# A Nanobody on a Basic, Loop-Rich Lipoprotein Surface

The target is an alphaproteobacterial lipoprotein with a Yx(FWY)xxD motif, possibly shown here as a single domain. The binder is a nanobody, a single antibody domain that reaches its target mainly through three loops, CDR1 to CDR3. Every structure and every outcome below is computed from models; nothing has been measured.

Target sequence: MIKTFLLANLLLISAAPLANAAEDAGGAIKEVETAKGDVLADAKGMTLYTFDKDKNGEPACYDACARKWPPLLAAKGAEASGEFTLVKRHDGTLQWAHEGMPLYLFQNDAKPGDITGDGFGGVWHVAKD

Starting binder sequence: QVQLVESGGGSVQAGGSLRLSCAASGSTSSIVYRAWFRQAPGKGREGVAVIDDEAEYSDAVKGRFTISQDNAKNTLYLQMNSLKPEDTAMYYCAAMVKREGGSEYSKDGYKNYWGQGTQVTVSS

In silico complex, binder last:
């Protein structure tokens, strides 16, 4: 008894282009279009900021500052990705940084696309790629 | 549970002054900090000043505006000097309240309350 089962495994090699993720840092950070150009945002689309007083990439915003400007904290096990690195805060939590600059949110931004913190004190700036 | 009512807006010539007030009522002991924001026609809302222990200002108003508060009256103020036509906007008071059980240094740990705004118009 000859059992001939020809299973033709048709491997369709799709020539689909490799899509670059618009998001870096494992999906924690993405670029969004705004009236002020393309800016960095968190996974929810909330605008990210840099702080000029973060000398040598060391986070300087703590306590009352960090309540107004929450640090963009990395999940445990997060890995650096291209321009995005991790900086340890004094309490041992890890904060995302872009090109060596720690990233923050602004508490008074109410919705994705808000940039209400840009220019505060002359030291808070929207983060751009 | 916090209500904010702005007042003191109006029309003024360039170089003039105005003083804005924001009266807070309700659960005001839960307010962590207060702020002024503004929105000009055709533009997004932008920050003007914030205050808790210290005041911080946007670059556009630093040296011309002074934020202050009177905790006994639950009232926030914005003294606006040397006004320019580009200061023309609707001005909003904001108060930040920590959510019960919220993380202190997270965005989702707080709730924003906003007033309805008061118009400031600066003519050249």
């Amino acid at each position: 008894m000859i059992k001939t089962f020809l299973l033709a495994n048709l491997l369709l090699i799709s020539a689909a282009p490799l899509a670059n993720a618009a998001e870096d840092a494992g999906g924690a950070i993405k670029e969004v279009e705004t009236a002020k150009g393309d800016v960095l945002a968190d996974a929810k689309g909330m605008t990210l900021y840099t702080f000029d007083k973060d000398k040598n990439g060391e986070p300087a915003c703590y306590d009352a500052c960090a309540r107004k400007w929450p640090p963009l904290l990395a999940a445990k096990g997060a890995e650096a990705s291209g321009e995005f690195t991790l900086v340890k805060r004094h309490d041992g939590t890890l904060q995302w940084a872009h090109e060596g600059m720690p990233l923050y949110l602004f508490q008074n931004d109410a919705k994705p696309g808000d940039i209400t913190g840009d220019g505060f004190g002359g030291v808070w700036h929207v983060a751009k790629d | 549970q916090v209500q904010l009512v702005e007042s003191g807006g109006g029309s003024v010539q360039a170089g003039g002054s105005l003083r804005l007030s924001c009266a807070a009522s309700g659960s005001t002991s839960s307010i962590v900090y207060r702020a002024w924001f503004r929105q000009a026609p055709g533009k997004g809302r932008e920050g003007v000043a914030v205050i808790d222990d210290e005041a911080e200002y946007s670059d556009a108003v630093k040296g011309r505006f002074t934020i202050s508060q009177d905790n006994a009256k639950n009232t926030l103020y914005l003294q606006m000097n040397s006004l320019k036509p580009e200061d023309t906007a609707m001005y909003y008071c904001a108060a930040m309240v920590k959510r019960e059980g919220g993380s202190e240094y997270s965005k989702d740990g707080y709730k924003n309350y906003w007033g309805q705004g008061t118009q400031v118009t600066v003519s050249s």

Both chains are numbered sequentially, so the binder's numbers do not follow an antibody scheme.

The site poses a mixed chemical problem. The target offers positive charge at Lys44, Arg67 and Lys68, which invites acids. It offers greasy or aromatic surface at Met46, Leu105, Phe106 and Phe120, which invites packing. Its loops, from Gln107 to Asp109 and from Gly119 to Gly122, expose backbone that can be hydrogen-bonded. In the starting model, the binder's CDR2 acids Asp52 and Glu56 pair with the target's Lys68, its CDR3 lies along the target's Gln107 loop, and framework residues Phe37, Arg45 and Gly47 meet the target's Thr116. Each mutant below is compared with the parent, the best design so far.

## Y57D

Replacing Tyr57 with Asp is likely a setback, so the starting design remains the parent. Tyr57 sits in CDR2, where its backbone hydrogen-bonds to the backbone of the target's Gly121. Asp57 has no steady contact with the target, and the binder's Tyr33 also stops packing on the target's Asn108. The loss of the backbone bond probably contributes, since nothing replaces it.

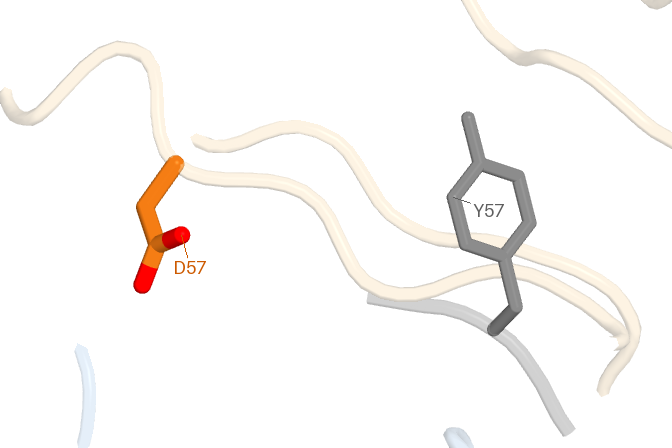
Y57D close-up, with the old side chain in gray and the new one in orange; no target residue is close enough to be drawn. In every panel, a dashed line is a polar contact in that particular model; the text counts only contacts that most of the models share.

## M96I and K107Y

The mutant carrying both CDR3 replacements is predicted to gain affinity for the target, and it becomes the new parent. Ile96 keeps Met96's packing on the target's Gln107 and Asn108. At 107, Lys packs on the target's Phe106 and Gln107, and its side chain bonds to the backbone of Gln107 and Asp109. Tyr107 packs on Met46 and Gln107, keeps a side-chain bond to the backbone of Asp109, and adds a bond from its own backbone to Gln107. Some contacts of the binder's Glu104, Ser106 and Asn112 disappear. An aromatic ring may suit this mixed surface better than a charged chain, but the two replacements arrive together and cannot be credited separately.

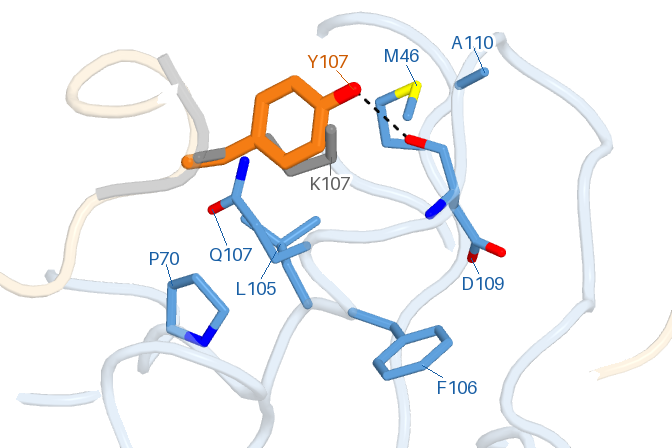
K107Y close-up, with the target's Met46, Gln107 and Asp109 among the residues drawn.

## D59H and A94Q

Now it is the double mutant D59H, A94Q whose binding is assessed, and that binding is predicted to be far weaker than the parent's. The parent stays. In CDR2, Asp59 only grazes the target's glycine loop, and His59 does little more than touch Gly119. In CDR3, the small Ala94 gives way to Gln94, which packs on the target's Asn108 and hydrogen-bonds to both its side chain and its backbone. Elsewhere the binder's Asp52 switches its salt bridge from Lys68 to Arg67, Glu56 gains a bond to Trp69, Phe37 leaves Phe106 and Arg45 leaves Thr116. The gains at Asn108 perhaps fail to repay the lost framework packing; which replacement does the harm is unresolved.

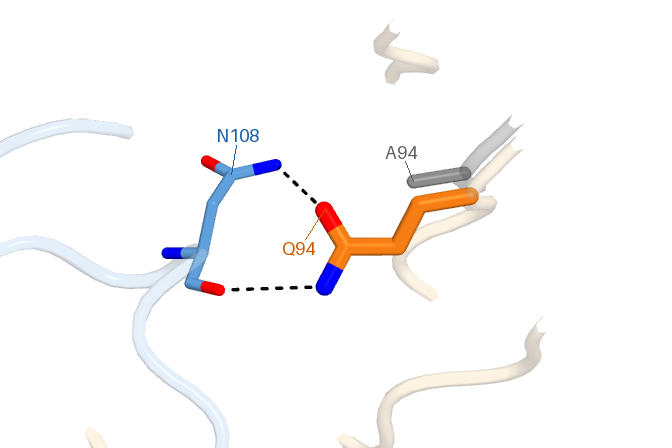
A94Q close-up, with the target's Asn108 drawn.

## D108E

For the mutant D108E, the predicted affinity is at parity, and the parent is kept. Asp108, in CDR3, forms a salt bridge with the target's Lys44, and Glu108 forms the same one. The two side chains carry the same charge and differ by one carbon in length, which probably explains why so little changes.

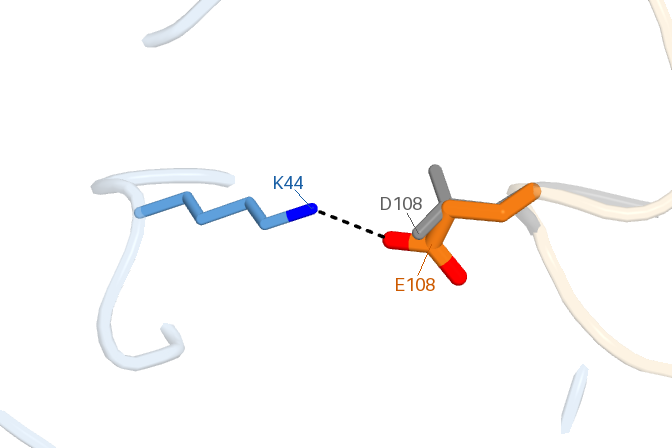
D108E close-up, with the target's Lys44 drawn.

## Y105R

The mutant Y105R gets a downward flag for predicted affinity, a plain loss, and the parent is unchanged. Tyr105, in CDR3, packs on the target's Asp63, Ala66 and Arg67. Arg105 instead packs on Pro71 and forms a salt bridge with Asp91. Meanwhile the binder's Glu104 loses its salt bridge with Arg67, while Asp52 gains one there. A likely reason for the loss is that a positive side chain fits poorly beside the target's own Arg67, even with an acid in reach.

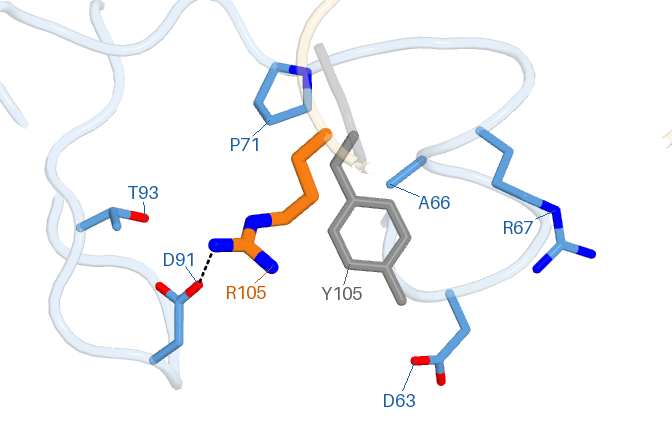
Y105R close-up, with the target's Asp63, Ala66, Arg67, Pro71 and Asp91 among the residues drawn.

## N112Y

Putting Tyr at 112 likely makes the binder, relative to the parent, a much looser one, so the parent holds. Asn112 lies late in CDR3, and its side chain hydrogen-bonds to the backbone of the target's Gln107. The model cannot place Tyr112 with confidence, so no contact can be assigned to it. Tyr is larger and lacks Asn's amide group, and losing that group may be what costs the binder here.

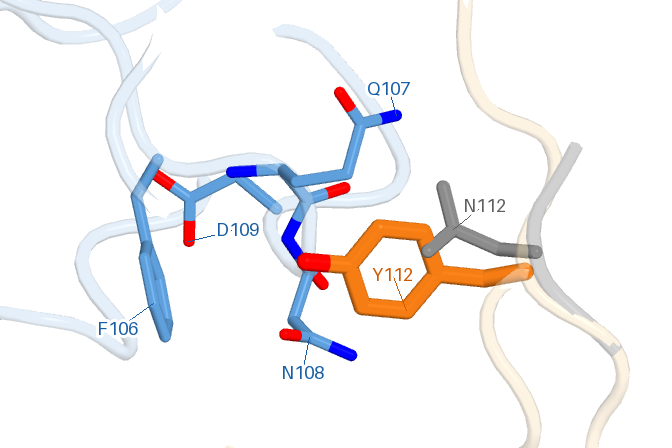
N112Y close-up, with the target's Phe106, Gln107, Asn108 and Asp109 drawn.

## E56F and Y107T

Together, E56F and Y107T are likely a severe setback, and neither is carried forward. In CDR2, Glu56 has a salt bridge with the target's Lys68; Phe56 still packs on that lysine but cannot pair with its charge. In CDR3, Tyr107 gives up its packing on Met46 and Gln107 and both of its hydrogen bonds, while Thr107 packs only on the target's Leu105. Either loss could matter, and this mutant alone cannot divide the blame.

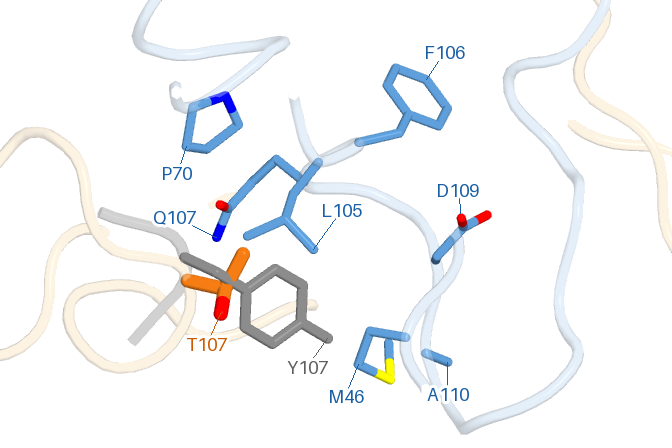
Y107T close-up, with the target's Met46, Leu105, Gln107 and Asp109 among the residues drawn.

## Y107S

The Y107S mutant is predicted to lose a great deal of affinity for the target, and the parent stands. Ser107 keeps the bond from its own backbone to the target's Gln107 but loses the packing and the side-chain bond to the backbone of Asp109. The binder's Arg45 and Ile96 also lose packing, on Thr116 and Gln107 respectively, while Asp59 gains a backbone bond with Gly119. The small side chain probably cannot replace what the ring covers.

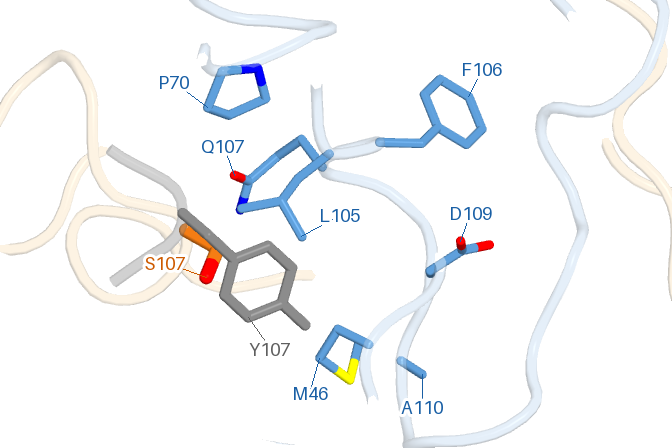
Y107S close-up, with the target's Met46, Gln107 and Asp109 among the residues drawn.

## Y107A

Next it is Y107A whose binding is assessed, and it is predicted to be far weaker than the parent's; the parent remains. As with Ser, the backbone bond to the target's Gln107 survives, while Tyr's side-chain contacts vanish. The binder's Arg45 again leaves Thr116. The surviving backbone bond is apparently not enough by itself.

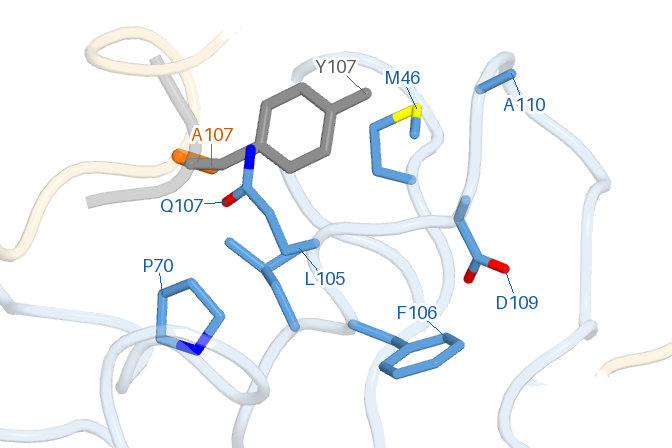
Y107A close-up, with the target's Met46, Gln107 and Asp109 among the residues drawn.

## Y107G

For the mutant Y107G, the predicted affinity shows a large loss, and the parent is retained. Gly107 has no side chain to pack or bond, and the model does not settle on a confident position for it. All of Tyr107's contacts with the target's Met46, Gln107 and Asp109 go unreplaced, which plausibly accounts for the drop.

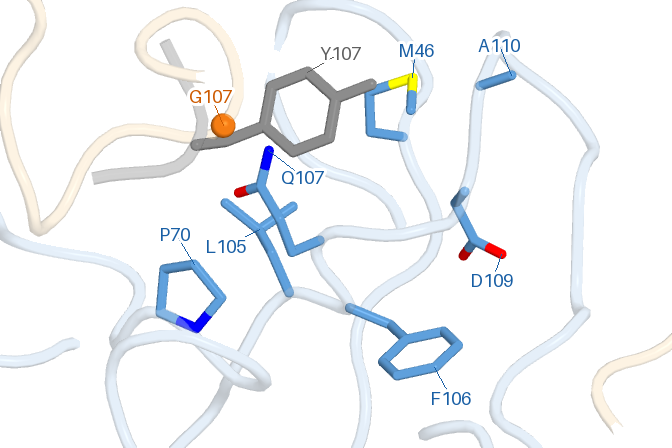
Y107G close-up, with the target's Met46, Gln107 and Asp109 among the residues drawn.

## S58T

The mutant S58T gets an upward flag for predicted affinity, a plain gain, and becomes the new parent. Ser58, in CDR2, makes only slight contact with the target's Phe120 and Gly121. Thr58 packs on Phe120. Thr keeps Ser's hydroxyl and adds a methyl group, and that small greasy addition probably suits the aromatic ring.

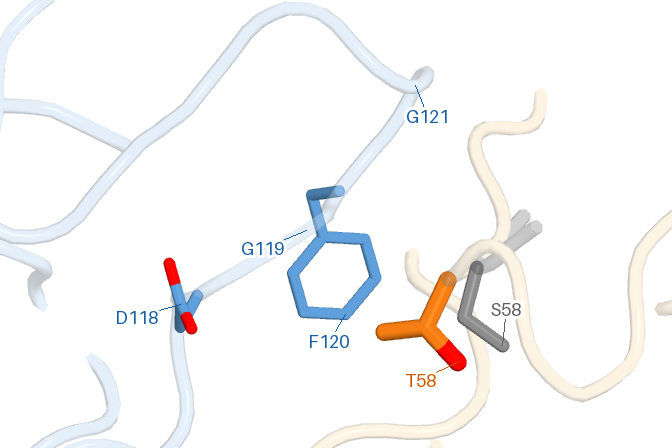
S58T close-up, with the target's Asp118, Gly119, Phe120 and Gly121 drawn.

## Y107P

Pro at 107 likely makes the binder, relative to the parent, a looser one, so Tyr107 stays. Pro107 packs on the target's Pro70 and Leu105, but Tyr107's contacts with Met46 and Gln107 and its bond to Asp109 are gone. The loss is plain rather than large. Pro's greasy contacts may soften it, though they do not make up for the ring and its hydrogen bonds.

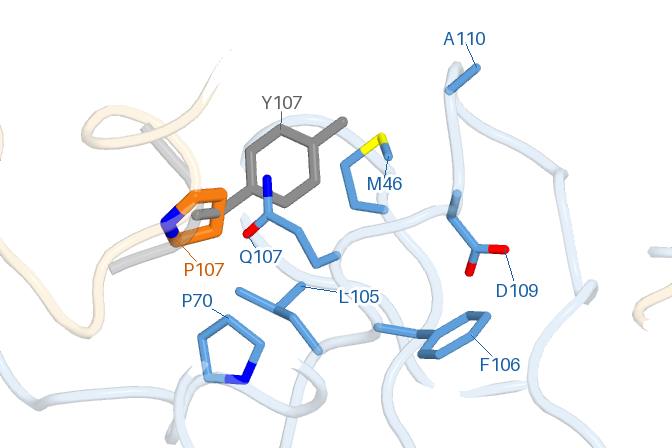
Y107P close-up, with the target's Pro70, Leu105, Gln107 and Asp109 among the residues drawn.

## Y107A, with Thr58 in place

Tested again in the newer parent, Y107A is likely a severe setback, and the parent is kept. Ala107 holds its backbone bond to the target's Gln107 and loses everything Tyr's side chain supplies. This time no other contact is seen to change, so the comparison points more cleanly to the missing side chain.

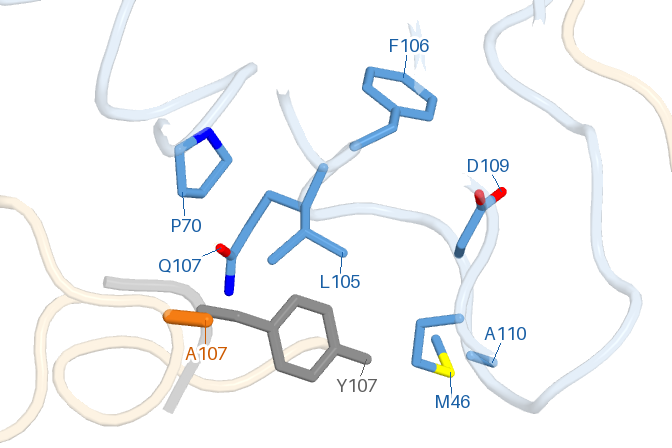
Y107A close-up in the Thr58 parent, with the target's Met46, Gln107 and Asp109 among the residues drawn.

## Y57R

The Y57R mutant is predicted to lose much of its affinity for the target, and the parent survives. As with Asp57, the backbone bond to the target's Gly121 disappears and the new side chain finds no steady partner. The binder's Tyr105 gains a hydrogen bond to the target's Asp63, without rescuing the prediction. Since opposite charges both fare badly at 57, the shared loss of the backbone bond is a more plausible reason than the sign of the charge.

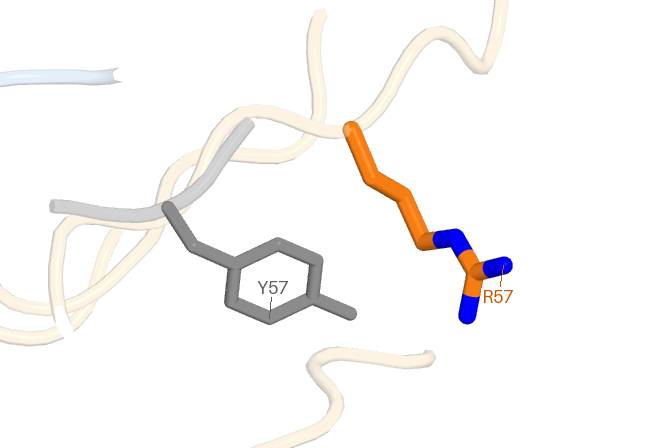
Y57R close-up, the old binder laid onto the new pose, with no target residue close enough to be drawn.

## N112D

Here it is N112D whose binding is assessed, and that binding is predicted to be far weaker than the parent's, so Asn112 remains. In this parent, Asn112 hydrogen-bonds to the target's Asn108 and to the backbone of Gln107. Asp112 has no confident placement and keeps neither bond. Asp is close to Asn in size but swaps the neutral amide for a negative charge, which suggests that the amide itself matters.

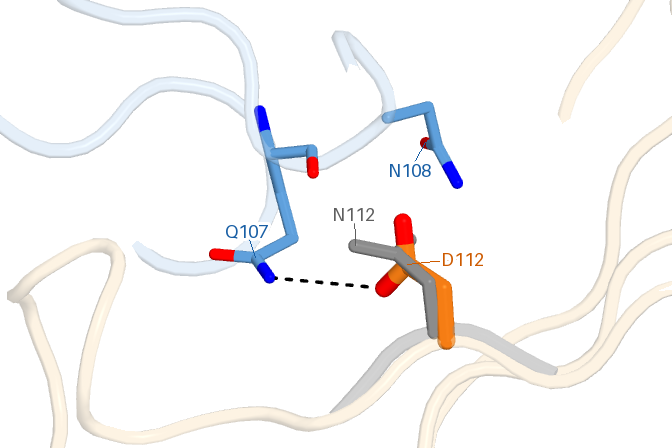
N112D close-up, with the target's Gln107 and Asn108 drawn.

## S106G

For the mutant S106G, the predicted affinity shows a plain loss, and the parent stays. Residue 106, in CDR3, makes only slight contact with the target's Pro70 and Gln107, whether Ser or Gly. The changes lie next door: Tyr107 gains packing on Leu105 and Phe106 and a side-chain bond to the backbone of Phe106, but loses its bonds to Gln107 and to the backbone of Asp109. The binder's Glu104 also drops its salt bridge with Arg67. Gly's lack of a side chain may let the loop shift, costing Tyr107 its better arrangement.

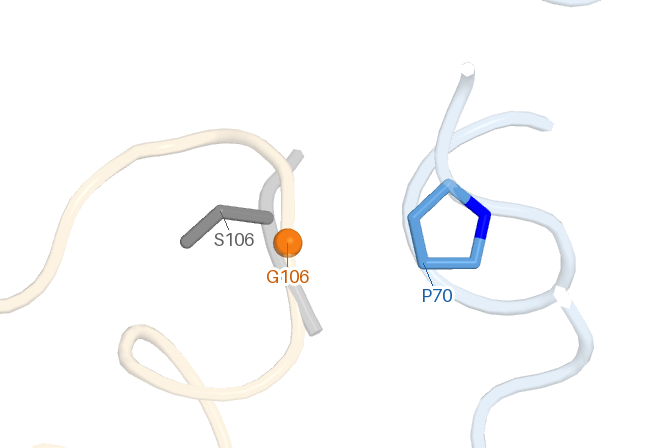
S106G close-up, with the target's Pro70 drawn.

## S106T

The mutant S106T gets an upward flag for predicted affinity, a plain gain, and becomes the new parent. Thr106 makes the same slight contacts with the target's Pro70 and Gln107 as Ser106, and the binder's Glu104 loses its salt bridge with Arg67. The contacts do not explain this gain.

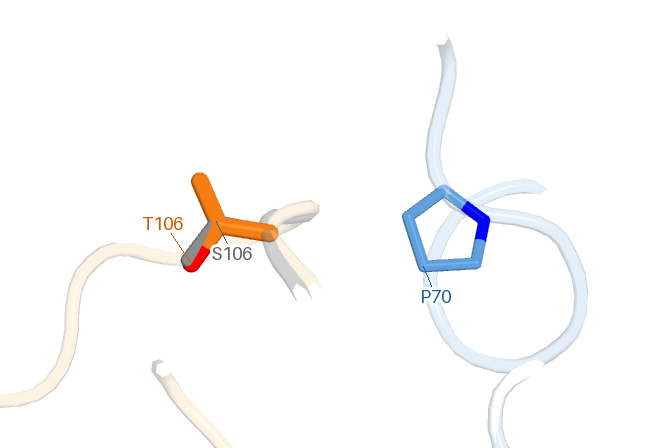
S106T close-up, with the target's Pro70 drawn.

## The best design

The S106T mutant is the overall best. It carries M96I, K107Y, S58T and S106T, and is predicted to bind far more strongly than the starting design.

Final binder sequence: QVQLVESGGGSVQAGGSLRLSCAASGSTSSIVYRAWFRQAPGKGREGVAVIDDEAEYTDAVKGRFTISQDNAKNTLYLQMNSLKPEDTAMYYCAAIVKREGGSEYTYDGYKNYWGQGTQVTVSS

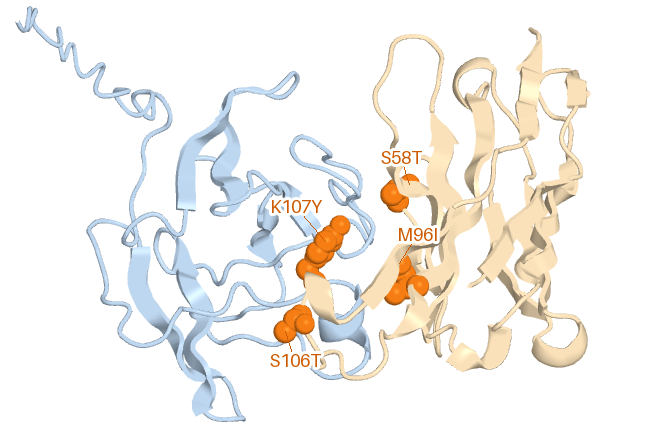
The whole final complex, with the target in pale blue, the binder in pale orange and the side chains that differ from the start as orange spheres.

## What this target wants from a binder

The predictions favor a CDR3 anchored by Tyr107. With Tyr in place, Ser, Ala, Gly and Pro all fare worse, and Thr does too, though only alongside E56F. The position seems to need an aromatic side chain that can both pack on the target's Met46 and Gln107 and hydrogen-bond to the backbone of Asp109. Keeping only the backbone bond to Gln107 is not enough.

Nearby, position 112 favors Asn's amide, position 105 favors Tyr over Arg beside the target's Arg67, and position 108 accepts either acid opposite Lys44. Position 106 favors Thr over Ser and Ser over Gly, for reasons the contacts show only in part. Ile96 keeps its packing, but its own share of the gain is unknown.

In CDR2, Thr58 suits the target's Phe120, and Tyr57 is best left alone, since both charged replacements lose the backbone bond to Gly121. Asp52 pairs with the target's Lys68 in the final model, a sensible use of negative charge. The harm seen with E56F, D59H and A94Q comes only from paired replacements, so those positions call for caution rather than firm rules.

The broader lesson is to match acids to the basic patch, aromatic and greasy groups to the exposed rings and loops, and to distrust new contacts that cost established ones.